# Replacements in a minibinder against YtxJ

The target is the bacillithiol system redox-active protein YtxJ, from Bacillaceae.

Target sequence: MKDEEMKGVHSPMTLTKIETEEQFNELLQNDTVLFFKHSLTCPVSAEAFEEYQTFIAEHSQLATAYLAVQEARPLSNYIAETFDIKHQSPQAIFFKQGKPTWNDSHWRIKNESLTENLPK

Starting binder sequence: SYERIVRRALREALNAKDELGIPSSYAMQLGLSVLAKRIKGPKFDKAADKAFDILEENPELDYMPDDEAIDIIAGLFQ

Folding the sequences together gives this model.
Amino acid sequence: MKDEEMKGVHSPMTLTKIETEEQFNELLQNDTVLFFKHSLTCPVSAEAFEEYQTFIAEHSQLATAYLAVQEARPLSNYIAETFDIKHQSPQAIFFKQGKPTWNDSHWRIKNESLTENLPK
Amino acid sequence: SYERIVRRALREALNAKDELGIPSSYAMQLGLSVLAKRIKGPKFDKAADKAFDILEENPELDYMPDDEAIDIIAGLFQ
Repeated sequence: MKDEEMKGVHSPMTLTKIETEEQFNELLQNDTVLFFKHSLTCPVSAEAFEEYQTFIAEHSQLATAYLAVQEARPLSNYIAETFDIKHQSPQAIFFKQGKPTWNDSHWRIKNESLTENLPK
Repeated sequence: SYERIVRRALREALNAKDELGIPSSYAMQLGLSVLAKRIKGPKFDKAADKAFDILEENPELDYMPDDEAIDIIAGLFQ
């Protein structure tokens, strides 16, 4: 905690990009998960992605990954269909024990909103 | 209604698109994002979510006349 807090501005963070259902299902075996759908060609997604990166740098123990919709449309569709969550991008989704607890999209994805909605 | 303010923002963004080297859909997303940061309200938010979805999923918007693209997007805010 102390070391992470001192290094949070200067430390490289690990961004994990996934493309497959198998990678996603492995991720969901963790108790709490943040999943992000990123659009590589969307300025709103670029801003939301910066907010996501800031958030995960402050929560280094959180299991998390993202997909790029242009690279992993089948996975993006699988998640939307499996959990009955309308696909949007950018989109952030919290899972607790394999079940979605919150999602939001577009300009509303902020470090503050992610912090407020982190599952307990 | 937010249509008039949205129409103005989209026009301004599209007027700049060639100098910025970006397609119409990208420019319109930029214009809407500026408004979305300032305007708070569930009616605006609902229409803006639909607008961003349409702009992301419909590449034909990049190839139509600017007035027509603006009508499609701003019309969601009536």

All structures and binding outcomes here are computed predictions, and none comes from an experiment.

## Ser33Asn

Problem. Is predicted binding preserved, improved or reduced by Ser33Asn, in the binder's second helix?

Solution. Improved. Serine only grazes target Val44, whereas asparagine rests against it and hydrogen-bonds to target Glu47. The longer polar side chain appears to span a gap that serine cannot. Asn33 is carried forward.

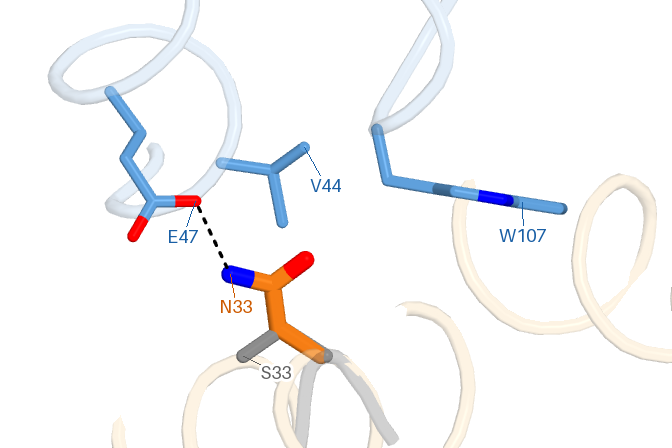
Ser33Asn, with the old side chain in gray, the new one in orange, and target Val44, Glu47 and Trp107 in blue. Throughout, dashed lines are the polar contacts of just the one model drawn; the description keeps to bonds found in a majority of the models.

## Asp45Met

Problem. Does Asp45Met, in the binder's third helix, enhance predicted affinity over the best design so far?

Solution. No, it is greatly diminished. Both side chains lie against target Trp107, but binder Glu56 loses its hydrogen bond to target Ser39. Removing a negative charge near target Arg108 may also contribute.

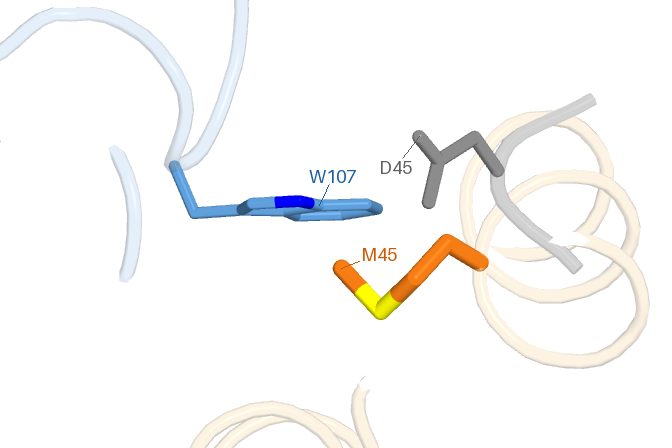
Asp45Met beside target Trp107.

## Gln29Trp

Problem. What happens to modelled binding with Gln29Trp, in the binder's second helix?

Solution. It gets much weaker. Glutamine sits against target Pro43, while the tryptophan variant has no reliable placement on the target. The large ring system may not fit here.

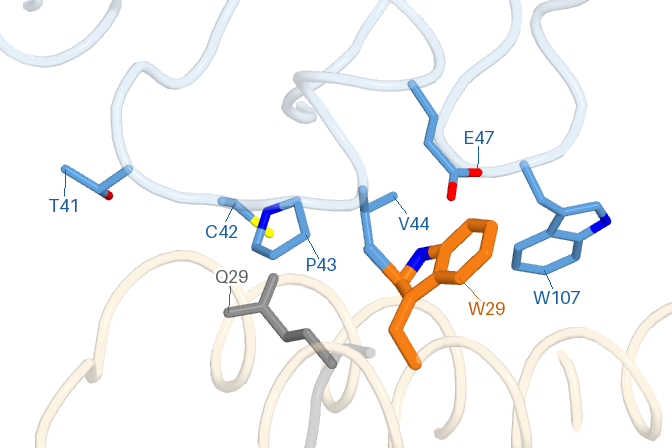
Gln29Trp with target Pro43, Val44 and nearby residues.

## Phe52Arg

Problem. Rate Phe52Arg, in the binder's third helix: is it predicted to help, hurt or be neutral?

Solution. It hurts badly. Phenylalanine nestles among target Val44, His106 and Trp107, and with arginine no dependable complex emerges. This largely nonpolar patch probably suits an aromatic ring much better than a charge that must shed water.

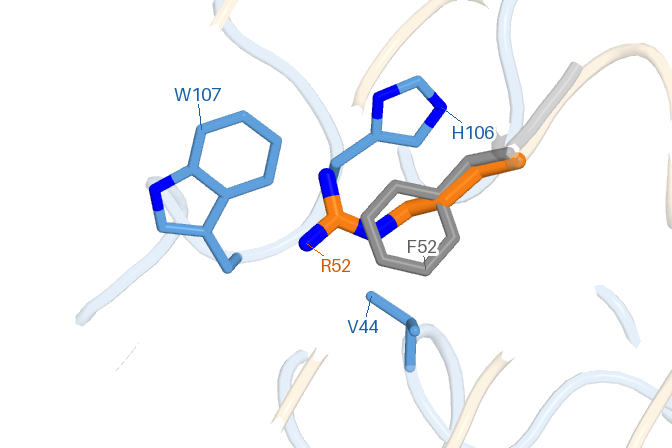
Phe52Arg, overlaid on the earlier design's pose, with target Val44, His106 and Trp107.

## Asp53Val

Problem. Going by predicted binding, would one regret ordering Asp53Val, in the binder's third helix?

Solution. Probably, as binding is expected to be far worse. Aspartate forms a salt bridge with target Lys86 and hydrogen bonds to target Gln88 and His106. A valine side chain can make none of these, which likely explains why the variant's position on the target is uncertain.

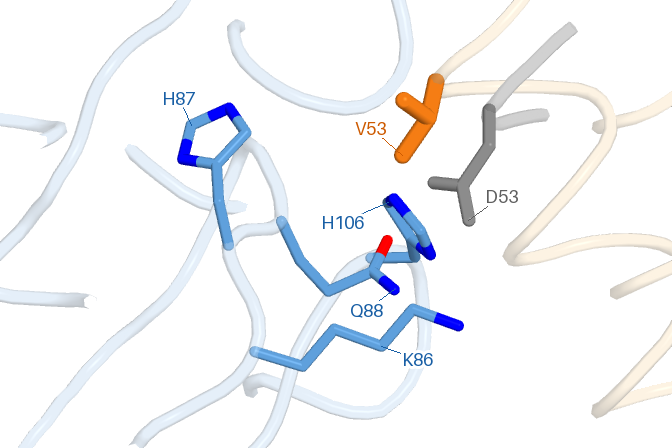
Asp53Val with target Lys86, His87, Gln88 and His106.

## Asp45Glu

Problem. Comment on whether Asp45Glu, in the binder's third helix, favors or disfavors predicted binding.

Solution. It favors it. Both acids lean on target Trp107, so the contacts alone do not explain the gain. Unlike methionine, glutamate keeps the negative charge, and its extra carbon may bring that charge closer to target Arg108. Glu45 joins Asn33 in the best design so far.

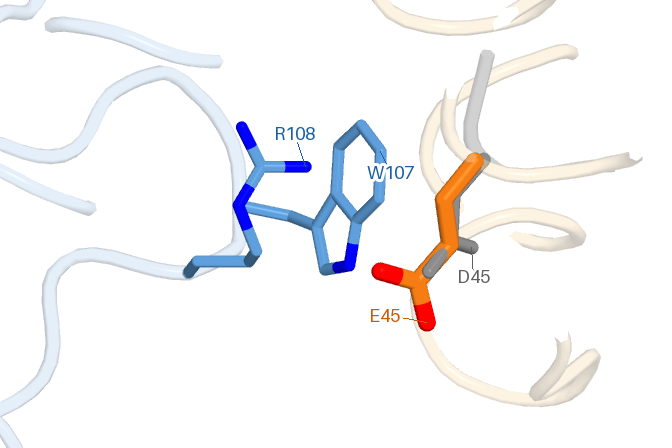
Asp45Glu with target Trp107 and Arg108.

## Asp49Leu

Problem. Is computed binding preserved, improved or reduced following Asp49Leu, in the binder's third helix?

Solution. Sharply reduced. Leucine still touches target His106 and Trp107 but lacks aspartate's hydrogen bond to His106 and salt bridge with target Arg108. Target His106 also trades a hydrogen bond with binder Asp53 for one with binder Glu56. Packing alone seems insufficient here.

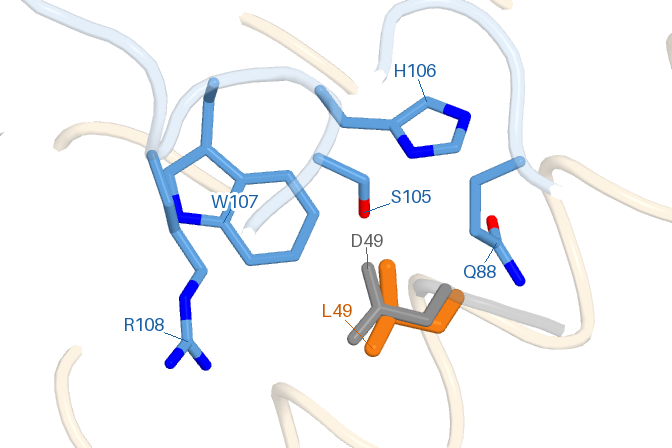
Asp49Leu with target His106, Trp107, Arg108 and nearby residues.

## Tyr2Leu

Problem. Does Tyr2Leu, in the binder's first helix, give higher predicted affinity than the best design so far?

Solution. No, much lower. Neither residue makes lasting contact with the target, yet the backbone hydrogen bond between binder Ala36 and target Trp107 disappears. The effect is presumably indirect, perhaps through the way the binder's helices sit together.

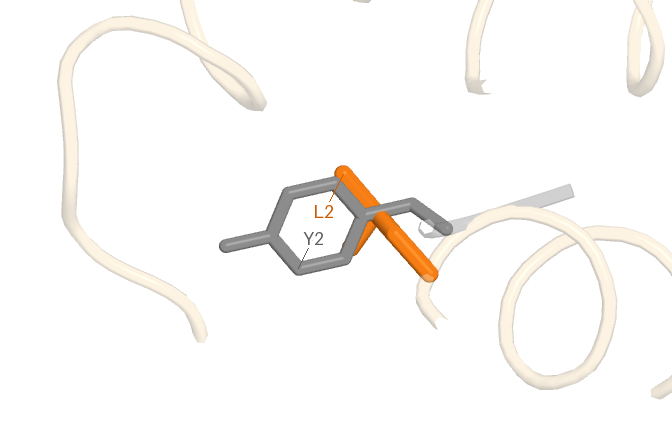
Tyr2Leu, with no target residue near enough to draw.

## Lys37Asn

Problem. What happens to predicted binding with Lys37Asn, in the binder's second helix?

Solution. It improves. Lysine's salt bridge with target Glu47 gives way to a hydrogen bond between asparagine and target Lys110. A neutral amide may suit the neighborhood of that positive charge better, and binder Asn33 already provides a partner for Glu47. Asn37 is carried forward with Asn33 and Glu45.

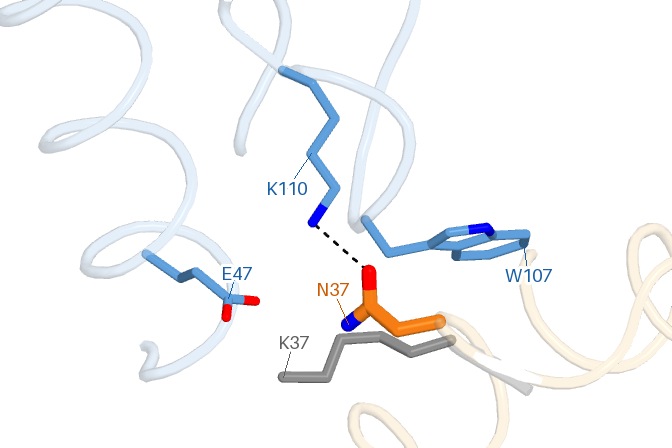
Lys37Asn with target Glu47, Trp107 and Lys110.

## Glu56Phe

Problem. Rate Glu56Phe, in the binder's third helix, for modelled binding: helps, hurts or neutral?

Solution. It hurts considerably. Glutamate hydrogen-bonds to target Ser39, while phenylalanine instead presses against target Ser39, Val69 and Ser89. The added packing apparently cannot make up for losing an acid beside this mostly polar surface.

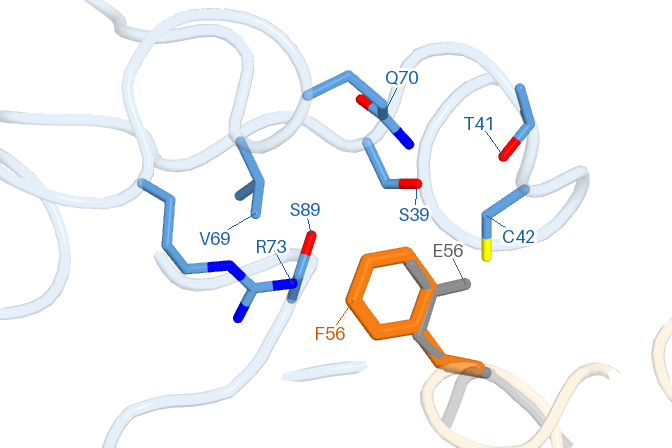
Glu56Phe with target Ser39, Val69, Ser89 and nearby residues.

## Asp49Arg

Problem. Judging by the predictions, would one regret ordering Asp49Arg, in the binder's third helix?

Solution. Probably, since computed binding is far worse. Aspartate hydrogen-bonds to target His106 and pairs with target Arg108, whereas the arginine variant finds no convincing bound arrangement. Repulsion from Arg108 is plausible, and together with the leucine trial this suggests a need for an acid.

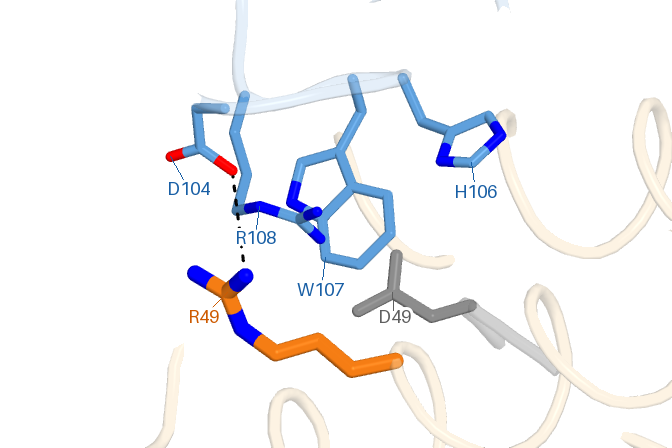
Asp49Arg with target Asp104, His106, Trp107 and Arg108.

## Tyr26Val

Problem. Comment on whether Tyr26Val, in the binder's second helix, is expected to favor or disfavor binding.

Solution. It disfavors it. Tyrosine covers target Thr41 and Pro43, but valine reaches only Pro43. The smaller side chain probably leaves this edge of the interface less well packed.

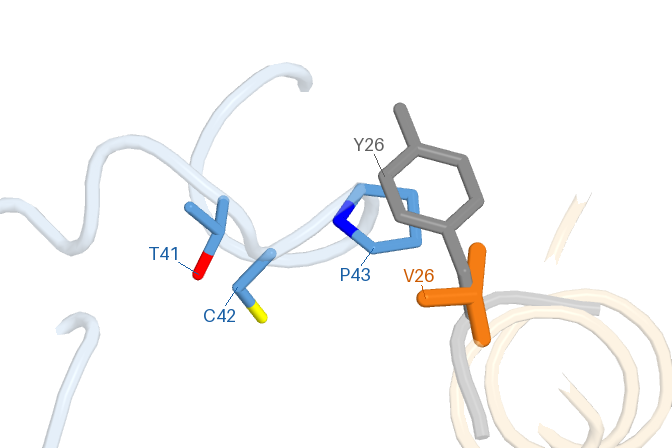
Tyr26Val with target Thr41, Cys42 and Pro43.

## Tyr26Pro

Problem. Is predicted binding preserved, improved or reduced by Tyr26Pro, at the same binder position?

Solution. Greatly reduced. Proline loses target Thr41 and only brushes target Pro43. Farther away, target Trp107 loses its backbone hydrogen bond with binder Ala36 and its packing with binder Asp49, and binder Asp53 no longer hydrogen-bonds to target His106. Proline may distort the helix as well as removing the ring, which would explain why it fares worse than valine.

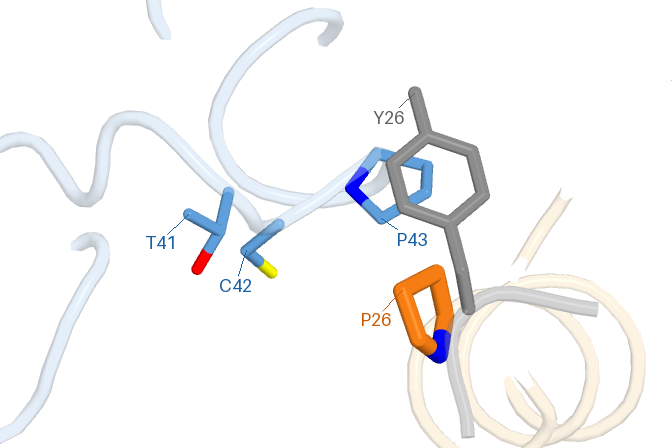
Tyr26Pro with target Thr41, Cys42 and Pro43.

## Glu56Lys

Problem. Does Glu56Lys, in the binder's third helix, enhance computed affinity over the best design so far?

Solution. No, it falls steeply. The hydrogen bond to target Ser39 is exchanged for one to the backbone of target Ser89, and binder Asp53 loses its bond to target Gln88. As with phenylalanine, a new contact seems a poor substitute for the acid.

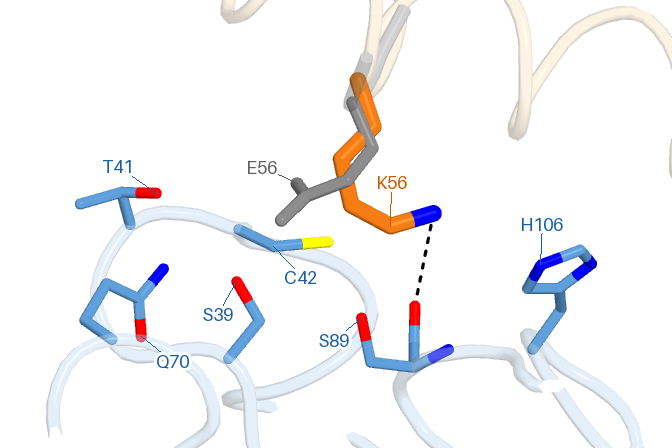
Glu56Lys with target Ser39, Ser89 and nearby residues.

## Glu45Met

Problem. What is expected to happen to binding with Glu45Met, in the binder's third helix?

Solution. It gets much weaker. In the best design so far, glutamate both touches target Trp107 and forms a salt bridge with target Arg108. Methionine keeps only the Trp107 contact. Since the two side chains are similar in length, charge is the likely difference, consistent with Asp45Met.

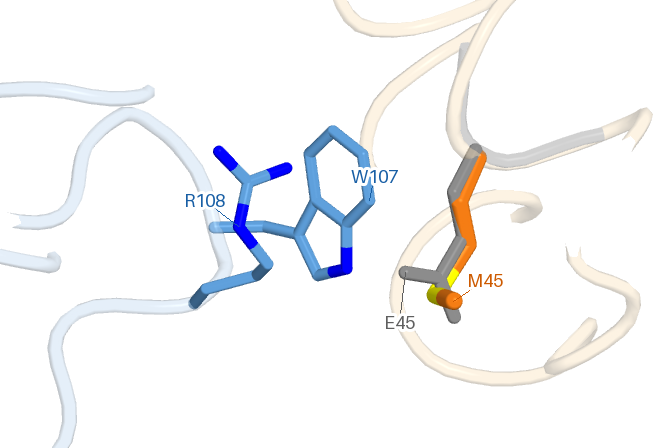
Glu45Met with target Trp107 and Arg108.

## Ala36Ile

Problem. Rate Ala36Ile, in the binder's second helix: does it help predicted binding, hurt it or do neither?

Solution. It hurts severely. Isoleucine still meets target Trp107, but the backbone hydrogen bond to that residue is gone, as is the bond from binder Asn37 to target Lys110. Binder Glu56 leaves target Ser39 for a salt bridge with target Arg73, and binder Gln29 gains contact with target Cys42. These scattered changes suggest that the added bulk shifts the whole binder.

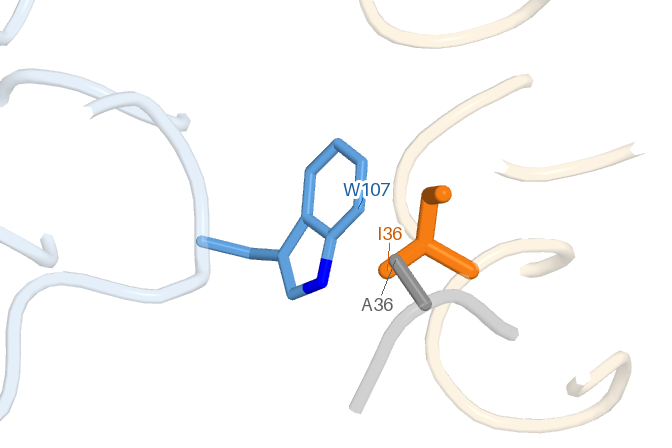
Ala36Ile beside target Trp107.

## Asp53Lys

Problem. As far as modelled binding goes, would one regret ordering Asp53Lys, in the binder's third helix?

Solution. Probably, for predicted binding is much worse. Aspartate's links to target Lys86, Gln88 and His106 vanish, and lysine merely skims target His87. Binder Glu56 gains a hydrogen bond to target Ser89, while binder Tyr26 slips off target Thr41. As with valine, the lost polar network is the likely cause, perhaps compounded by repulsion from Lys86.

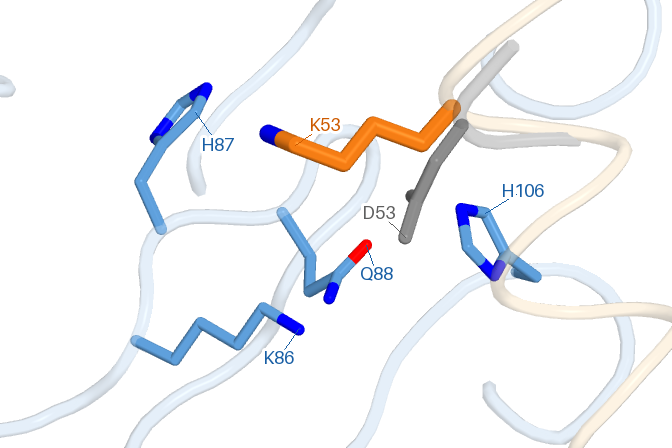
Asp53Lys with target Lys86, His87, Gln88 and His106.

## Ser33Asn/Lys37Asn/Asp45Glu

The best design overall carries Ser33Asn/Lys37Asn/Asp45Glu. It is predicted to bind far better than the starting design, and its interface is modelled with confidence.

Final binder sequence: SYERIVRRALREALNAKDELGIPSSYAMQLGLNVLANRIKGPKFEKAADKAFDILEENPELDYMPDDEAIDIIAGLFQ

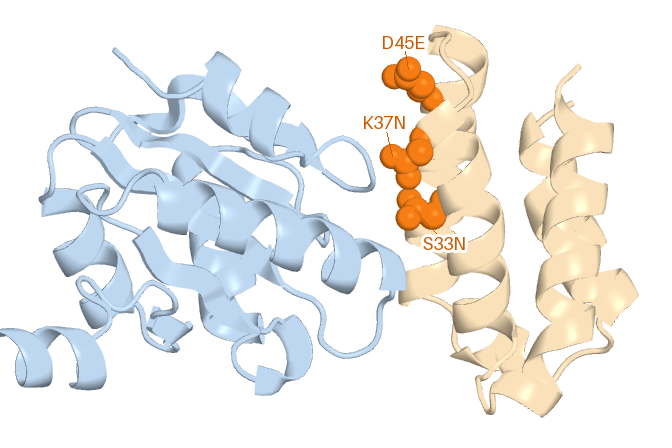
The final complex, with the target in pale blue, the binder in pale orange and the side chains of Ser33Asn/Lys37Asn/Asp45Glu as orange spheres.

## What this target wants from a binder

The predictions favor close packing by the binder's second and third helices. Binder Phe52 supplies an aromatic ring to target Val44, His106 and Trp107, while the binder's small Ala36 and Ala48 sit against Trp107. Binder Tyr26, Gln29 and Leu30 cover target Pro43, with the tyrosine large enough to reach target Thr41 too. Leu30 and Ala48 are not varied, so their preferences are untested.

Around this packing, the predictions favor acids along the binder's third helix: Glu45 and Asp49 for target Arg108, Asp53 for target Lys86, Gln88 and His106, and Glu56 for target Ser39. On the second helix they favor neutral amides, with Asn33 reaching target Glu47 and Asn37 reaching target Lys110.

They argue against hydrophobic or positive replacements for those acids, arginine at binder position 52, added bulk at 29 or 36, and a smaller residue at 26, especially proline. They also favor keeping binder Tyr2, even though it lies away from the interface.